Side-chain swaps in a nanobody against an XRE family regulator

The target is an XRE family transcriptional regulator from Oxalobacteraceae.

Target sequence: MANILDIPSSEEFQYDPNNLLDTLIKTLGIKNDAALSRALEVAPPVISKIRHKILPVGPSLLIRMHEESGLSIREIRNLMGDRREKFRMPDQL

Starting nanobody, numbered sequentially along the chain: QVQLVESGGGMVQPGGSLRLSCAASGFTFGSSFMHWVRRAPGKGPEWVSTISLRGRATSYADSVEGRFTISRDNAKNTLYLQMNSLKPEDTALYYCAKGGSGFNRLIIDYWGQGTQVTVSS

Folding the sequences together gives this model.
């Protein structure tokens, strides 16, 4: 459901890092966040912080997601939503 | 065009080890997820293991987890399966398999001819 406010809000950008992380788990054929953290070479709390929107998906992590899964940077951005003002990423890798 | 050639099978006693290899050609190896699948006598195919493009995401069937290790060398276009603590129920024809493209990476496109592993006293 869209936000009930009269004015469009940041929810219309549909930032959904859980969709990205859950899609990566499926795409990589792994079981859980612990396996994902190992595949992306980050400490397990990093995945949790991304899920709770405490920590953004930074450029190095986007590159590792791309390199391991084969998803393009554009596909990865689309899975988590377009966050123009907060999480700028390099065009084209 | 796609060629997958397995090797390294043989006869081994229970508790033994073998290392399977798969030489790949005819496609961009480093852009494909790769799998091992096995077929025991009189049985259908059983998925064994999958490995992602750079090898950091690996997964295993419950029956082999902890005993088998999948790996890849993208510079040599070669897939490996290290099999330790082998059991008679591991006896099967082992196939190297190539994943599809895009969102079909976990779907198998092509299979090799297989290499026989026999575990018996």
């Amino acid at each position: 459901m869209a936000n009930i406010l009269d004015i469009p809000s940041s929810e219309e950008f549909q930032y959904d890092p859980n969709n990205l992380l859950d899609t990566l788990i499926k795409t990589l054929g792994i079981k859980n966040d612990a396996a994902l953290s190992r595949a992306l070479e980050v400490a397990p709390p990093v995945i949790s912080k991304i899920r709770h929107k405490i920590l953004p998906v930074g450029p190095s992590l986007l590159i590792r997601m791309h390199e391991e899964s084969g998803l393009s940077i554009r596909e990865i951005r689309n899975l988590m939503g377009d966050r123009r003002e907060k999480f700028r990423m390099p065009d084209q890798l | 065009q796609v060629q997958l050639v397995e090797s390294g099978g043989g006869m081994v006693q229970p508790g033994g080890s073998l290392r399977l290899s798969c030489a790949a050609s005819g496609f961009t190896f480093g852009s494909s997820f790769m799998h091992w699948v096995r077929r025991a006598p009189g049985k259908g195919p059983e998925w064994v293991s999958t490995i992602s493009l750079r090898g950091r995401a690996t997964s295993y069937a419950d029956s082999v987890e902890g005993r088998f290790t999948i790996s890849r060398d993208n510079a040599k276009n070669t897939l490996y399966l290290q099999m330790n603590s082998l059991k008679p129920e591991d006896t099967a024809l082992y196939y190297c398999a190539k994943g599809g493209s895009g969102f079909n990476r976990l779907i198998i496109d092509y299979w090799g001819q297989g290499t026989q592993v026999t575990v018996s006293s």

All structures and effects on binding described here are computed predictions, not laboratory measurements.

The first step is Ser52Asn, in the binder's CDR2 loop, and the modelled interface deteriorates. Serine sits against target Glu68 and hydrogen-bonds to it. Asparagine can also donate hydrogen bonds, so its extra size may be the difficulty, but the variant has no reliable pose to inspect. The starting sequence remains the working design, which changes only when a swap improves on it.

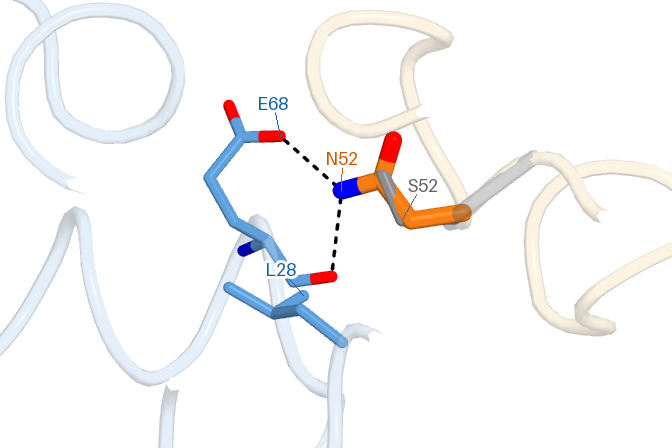
Ser52Asn beside target Leu28 and Glu68, with the old side chain gray, the new one orange and target residues blue. The close-ups each come from a single predicted structure, whose polar contacts are dashed; the discussion ignores those that don't recur across predictions.

With Leu53Ser, the modelled interface deteriorates sharply. Leucine rests on target Glu68 and Ser69, and its backbone bonds to that of Glu68. Serine keeps the same backbone, yet no dependable complex emerges, suggesting that the nonpolar side chain matters too.

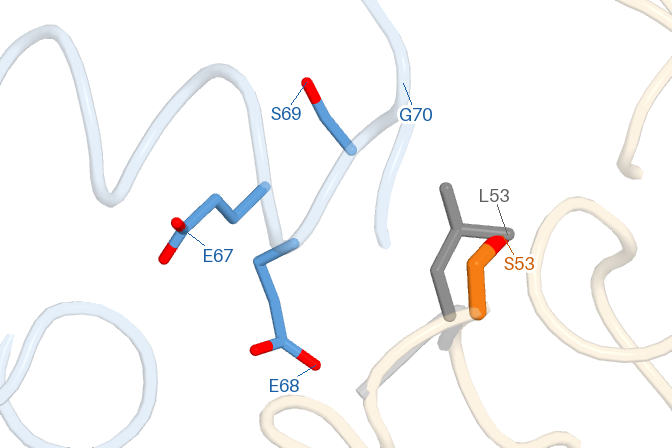
Leu53Ser, laid onto the earlier design's pose, with target Glu67, Glu68, Ser69 and Gly70.

Thr58Gln leaves the modelled interface about the same. Both side chains only graze target Ile30 from the edge of CDR2, and threonine stays.

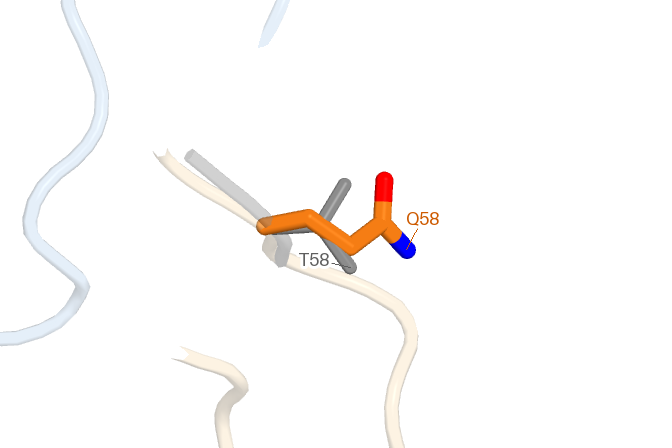
Thr58Gln, with no target residue near enough to draw.

After Ala57Val, also in CDR2, the modelled interface deteriorates. Alanine's methyl group lies against target Leu28, while the valine variant cannot be placed with confidence. The space may be too tight for a branched side chain.

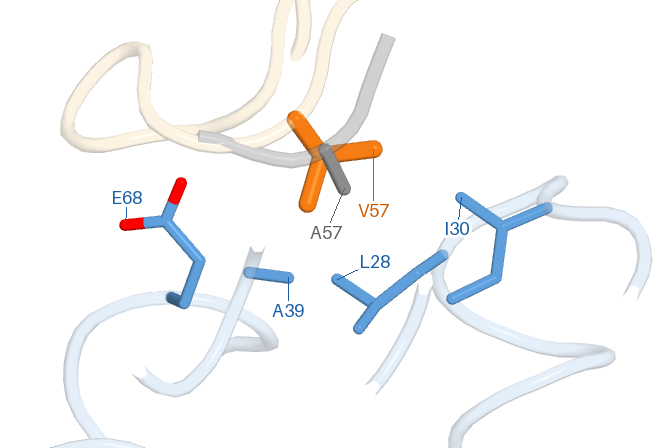
Ala57Val among target Leu28, Ile30, Ala39 and Glu68.

Ser52Arg makes the modelled interface deteriorate. Arginine could in principle pair with target Glu68, but serine's close hydrogen bond gives way to an uncertain pose. Opposite charge probably cannot compensate for excess length here.

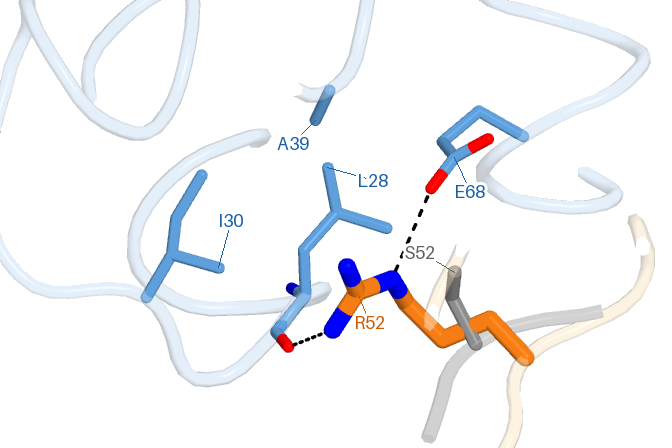
Ser52Arg with target Leu28, Ile30, Ala39 and Glu68.

The next step is Asn104Arg, in CDR3, and the modelled interface improves. Neither residue touches the target steadily. The neighbouring binder Arg105 shifts its packing from target Gly70 to Thr27, but the contacts do not clearly explain the gain. Arg104 enters the working design.

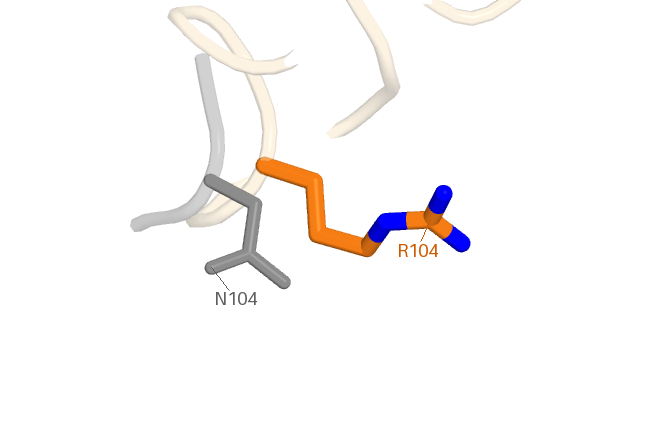
Asn104Arg, with no target residue within drawing range.

Under Arg54Ser, in CDR2, the modelled interface deteriorates greatly. Arginine lies along target Glu67 and Glu68, bonding to the latter through its own backbone; with serine, the prediction finds no convincing arrangement. A long, positive side chain plausibly suits this acidic stretch of helix.

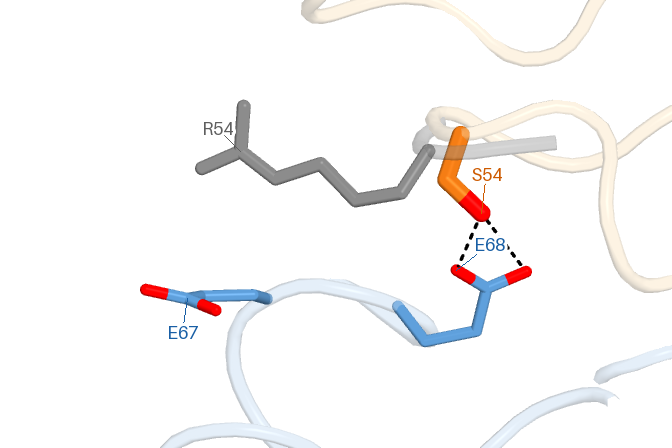
Arg54Ser beside target Glu67 and Glu68.

Ala57Ile brings a large deterioration in the modelled interface. Alanine's fit against target Leu28 is replaced by no trustworthy pose. Isoleucine is larger than valine and costs more, which supports a size limit even beside a hydrophobic partner.

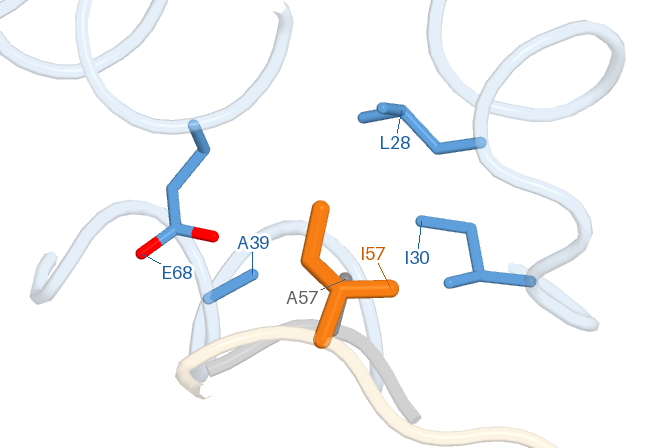
Ala57Ile among target Leu28, Ile30, Ala39 and Glu68.

With Arg105Ala, in CDR3, the modelled interface improves greatly. Arginine leans on target Thr27 and hydrogen-bonds to the backbone of Ser69, whereas alanine merely brushes Thr27. In exchange, binder Phe103 gains contact with target Thr23, Leu71 and Glu75. Removing the long side chain appears to let that aromatic ring settle onto the target, a gain that may outweigh the lost bond. Ala105 is carried forward.

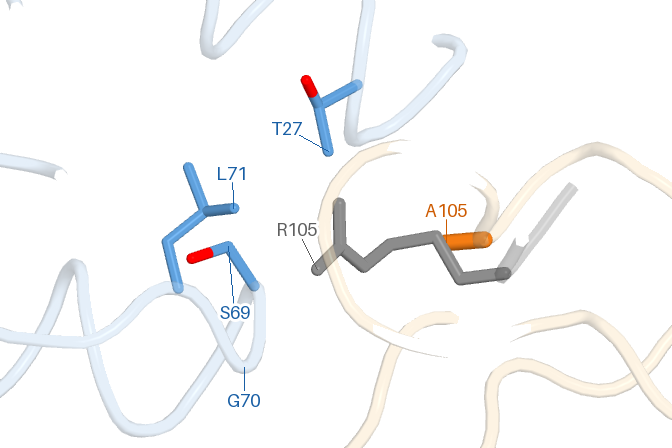
Arg105Ala with target Thr27, Ser69, Gly70 and Leu71.

Ser52Tyr causes the modelled interface to deteriorate severely. Tyrosine retains a hydroxyl, but holds it at the end of a large ring, probably too far out to reproduce serine's bond to target Glu68. The variant's placement is unresolved.

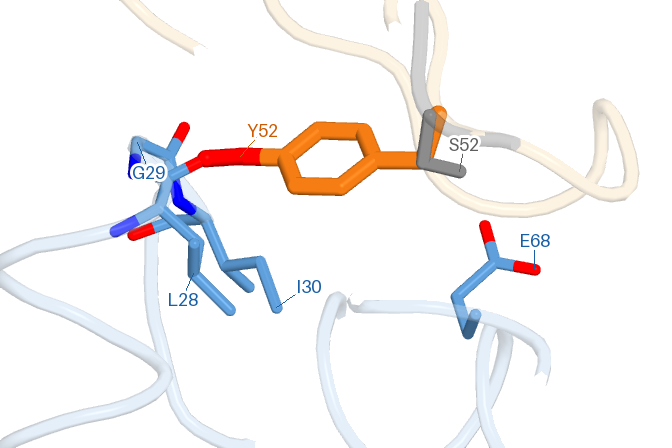
Ser52Tyr with target Leu28, Gly29, Ile30 and Glu68.

On swapping in Arg54Gly, the modelled interface deteriorates. In the working design, this arginine now forms a salt bridge with target Glu67. Glycine keeps the backbone bond to target Glu68 but gives up the bridge and the packing on both glutamates, while binder Leu106 loses contact with target Thr27. The backbone bond alone seems insufficient.

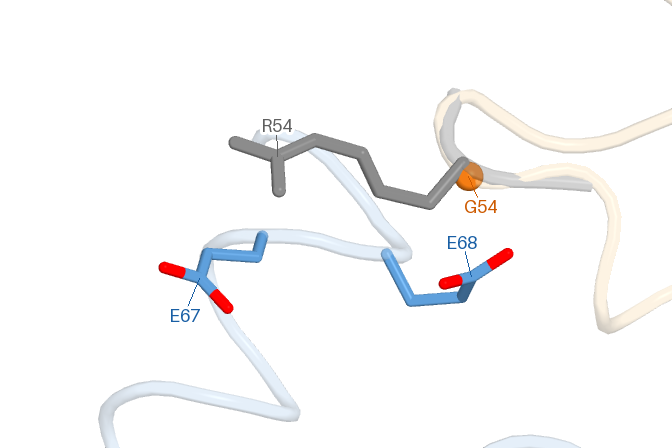
Arg54Gly beside target Glu67 and Glu68.

Ser52Val follows, and the modelled interface deteriorates markedly. Valine touches target Leu28 and Glu68 but has no hydroxyl to bond to the carboxylate. Binder Ala57 loses target Leu28, and binder Phe103 loses target Glu75, although binder Leu53 and Arg56 gain contacts with target Glu67. Leaving a charged group against a nonpolar side chain is a likely cost.

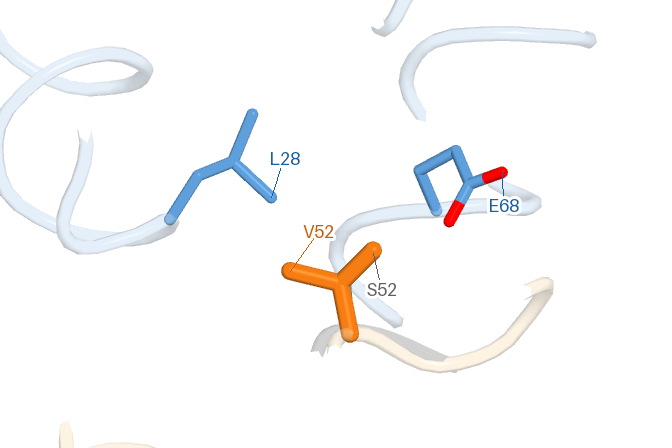
Ser52Val beside target Leu28 and Glu68.

With Arg54Tyr, the modelled interface deteriorates. Tyrosine preserves the packing on target Glu67 and the backbone bond to Glu68, but loses the salt bridge and the packing on Glu68. Neutral bulk seems a poor substitute for a flexible cation.

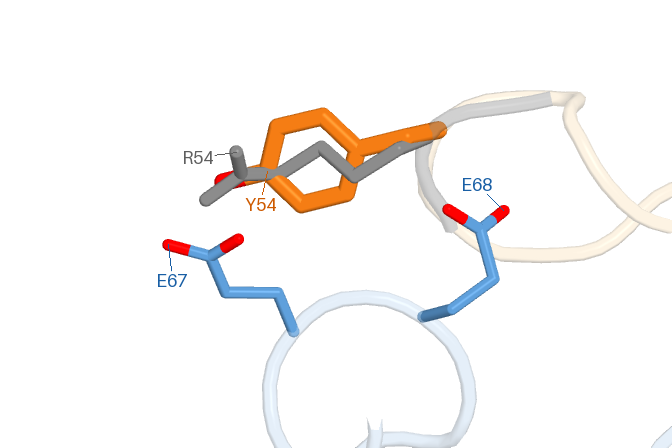
Arg54Tyr beside target Glu67 and Glu68.

Leu106Trp, in CDR3, improves the modelled interface. Leucine lies against target Thr27 and Gly29. Tryptophan keeps the Gly29 contact and hydrogen-bonds to the Thr27 backbone, which its ring NH allows and leucine's side chain cannot do. Binder Phe33 also reaches target Thr27, and binder Gly102 forms a backbone-to-backbone bond with target Ser69. These gains apparently outweigh the loss of binder Ser59's bond to target Gly29 and binder Phe103's contact with target Thr23. Trp106 joins the working design.

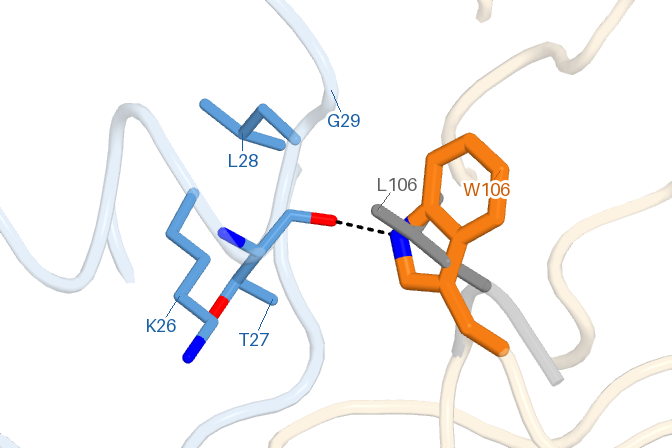
Leu106Trp with target Lys26, Thr27, Leu28 and Gly29.

Arg54Thr leads the modelled interface to deteriorate. Threonine adds a side-chain hydrogen bond to target Glu68, and binder Ser59 comes to rest on target Gly29. However, the packing and salt bridge with target Glu67 disappear, suggesting that reach and charge count for more than an extra bond.

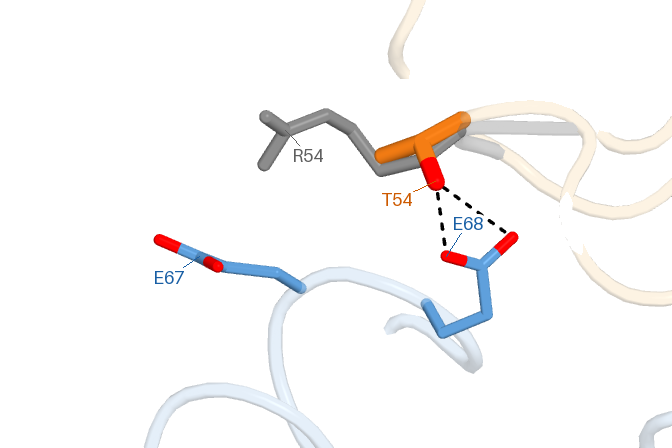
Arg54Thr beside target Glu67 and Glu68.

With Arg54Lys, the modelled interface holds roughly steady. Lysine lies along target Glu67 and Glu68 and keeps the backbone bond, though without the salt bridge. A long, positive side chain therefore seems to matter more than that particular pairing. Arginine is retained.

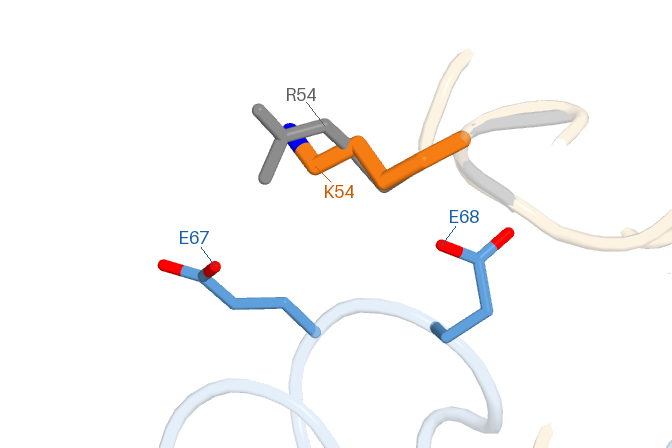
Arg54Lys beside target Glu67 and Glu68.

After Ala105His, the modelled interface deteriorates steeply. Where alanine hardly meets the target, histidine bonds to the backbone of target Ser69, as arginine does at this position. Binder Gly102 loses its own bond to that serine, and binder Phe33 parts from target Thr27. Both larger residues fare much worse than alanine, probably because they keep the rest of CDR3 from seating closely.

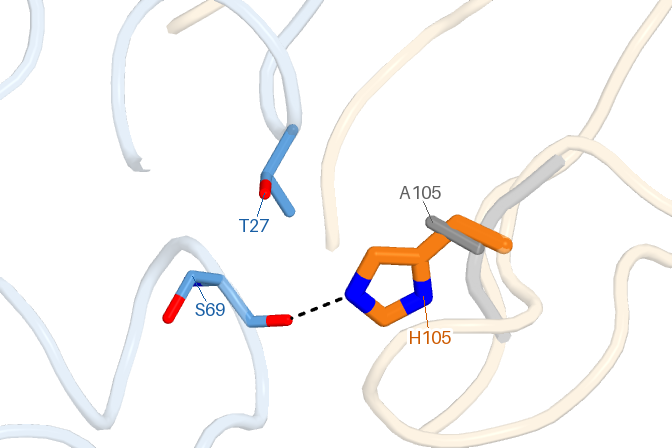
Ala105His with target Thr27 and Ser69.

Leu53Glu makes the modelled interface deteriorate drastically. Leucine's contacts with target Glu68 and Ser69 give way to no credible pose. As with serine, lost nonpolar packing is a likely cause, perhaps compounded by repulsion from the target's glutamates.

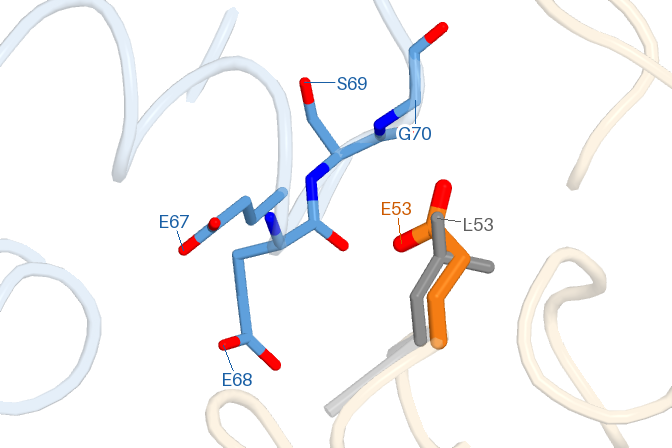
Leu53Glu, laid onto the earlier design's pose, with target Glu67, Glu68, Ser69 and Gly70.

Ser59Asn, in CDR2, leaves the modelled interface essentially unchanged. Serine only skims target Gly29, while asparagine rests on it and bonds to its backbone. The added contact brings no clear predicted benefit, and serine stays.

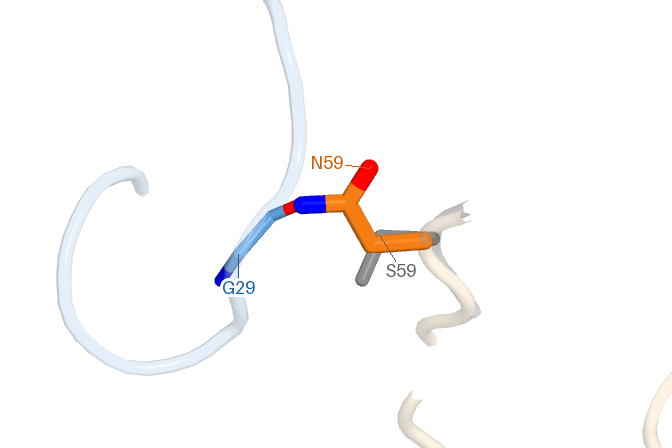
Ser59Asn beside target Gly29.

The best design of the series carries Asn104Arg + Arg105Ala + Leu106Trp. Its modelled interface is greatly improved over the start and is predicted with confidence.

Final sequence: QVQLVESGGGMVQPGGSLRLSCAASGFTFGSSFMHWVRRAPGKGPEWVSTISLRGRATSYADSVEGRFTISRDNAKNTLYLQMNSLKPEDTALYYCAKGGSGFRAWIIDYWGQGTQVTVSS

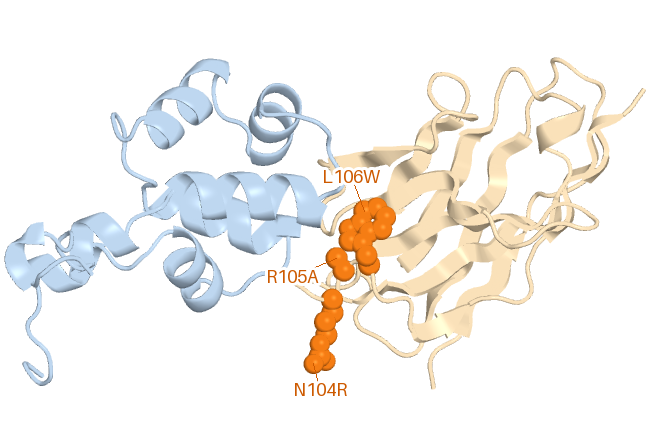
The final complex, with the target pale blue, the binder pale orange and the side chains that differ from the start as orange spheres.

The predictions favor a binder whose CDR2 surrounds target Glu68, with backbone hydrogen bonds from positions 53 to 56 and a side-chain bond from the small Ser52. They prefer nonpolar leucine at binder position 53, arginine or lysine at 54 beside target Glu67, and compact alanine at 57 against target Leu28. Binder Arg56 forms salt bridges with target Glu41 and Glu68, binder Glu65 pairs with target Lys31, and binder Phe33 covers target Thr27, Leu28 and Ser69, although no swap tests these positions.

In CDR3, the predictions favor alanine at 105, which appears to let binder Phe103 lie on target Leu71, Glu75 and Leu79, and tryptophan at 106, which bonds to the backbone of target Thr27. Arginine is preferred to asparagine at 104 for reasons that remain unclear. They disfavor larger or nonpolar replacements at 52, small polar or acidic ones at 53, neutral ones at 54, and added bulk at 57 or 105, even when the larger side chain makes a hydrogen bond of its own.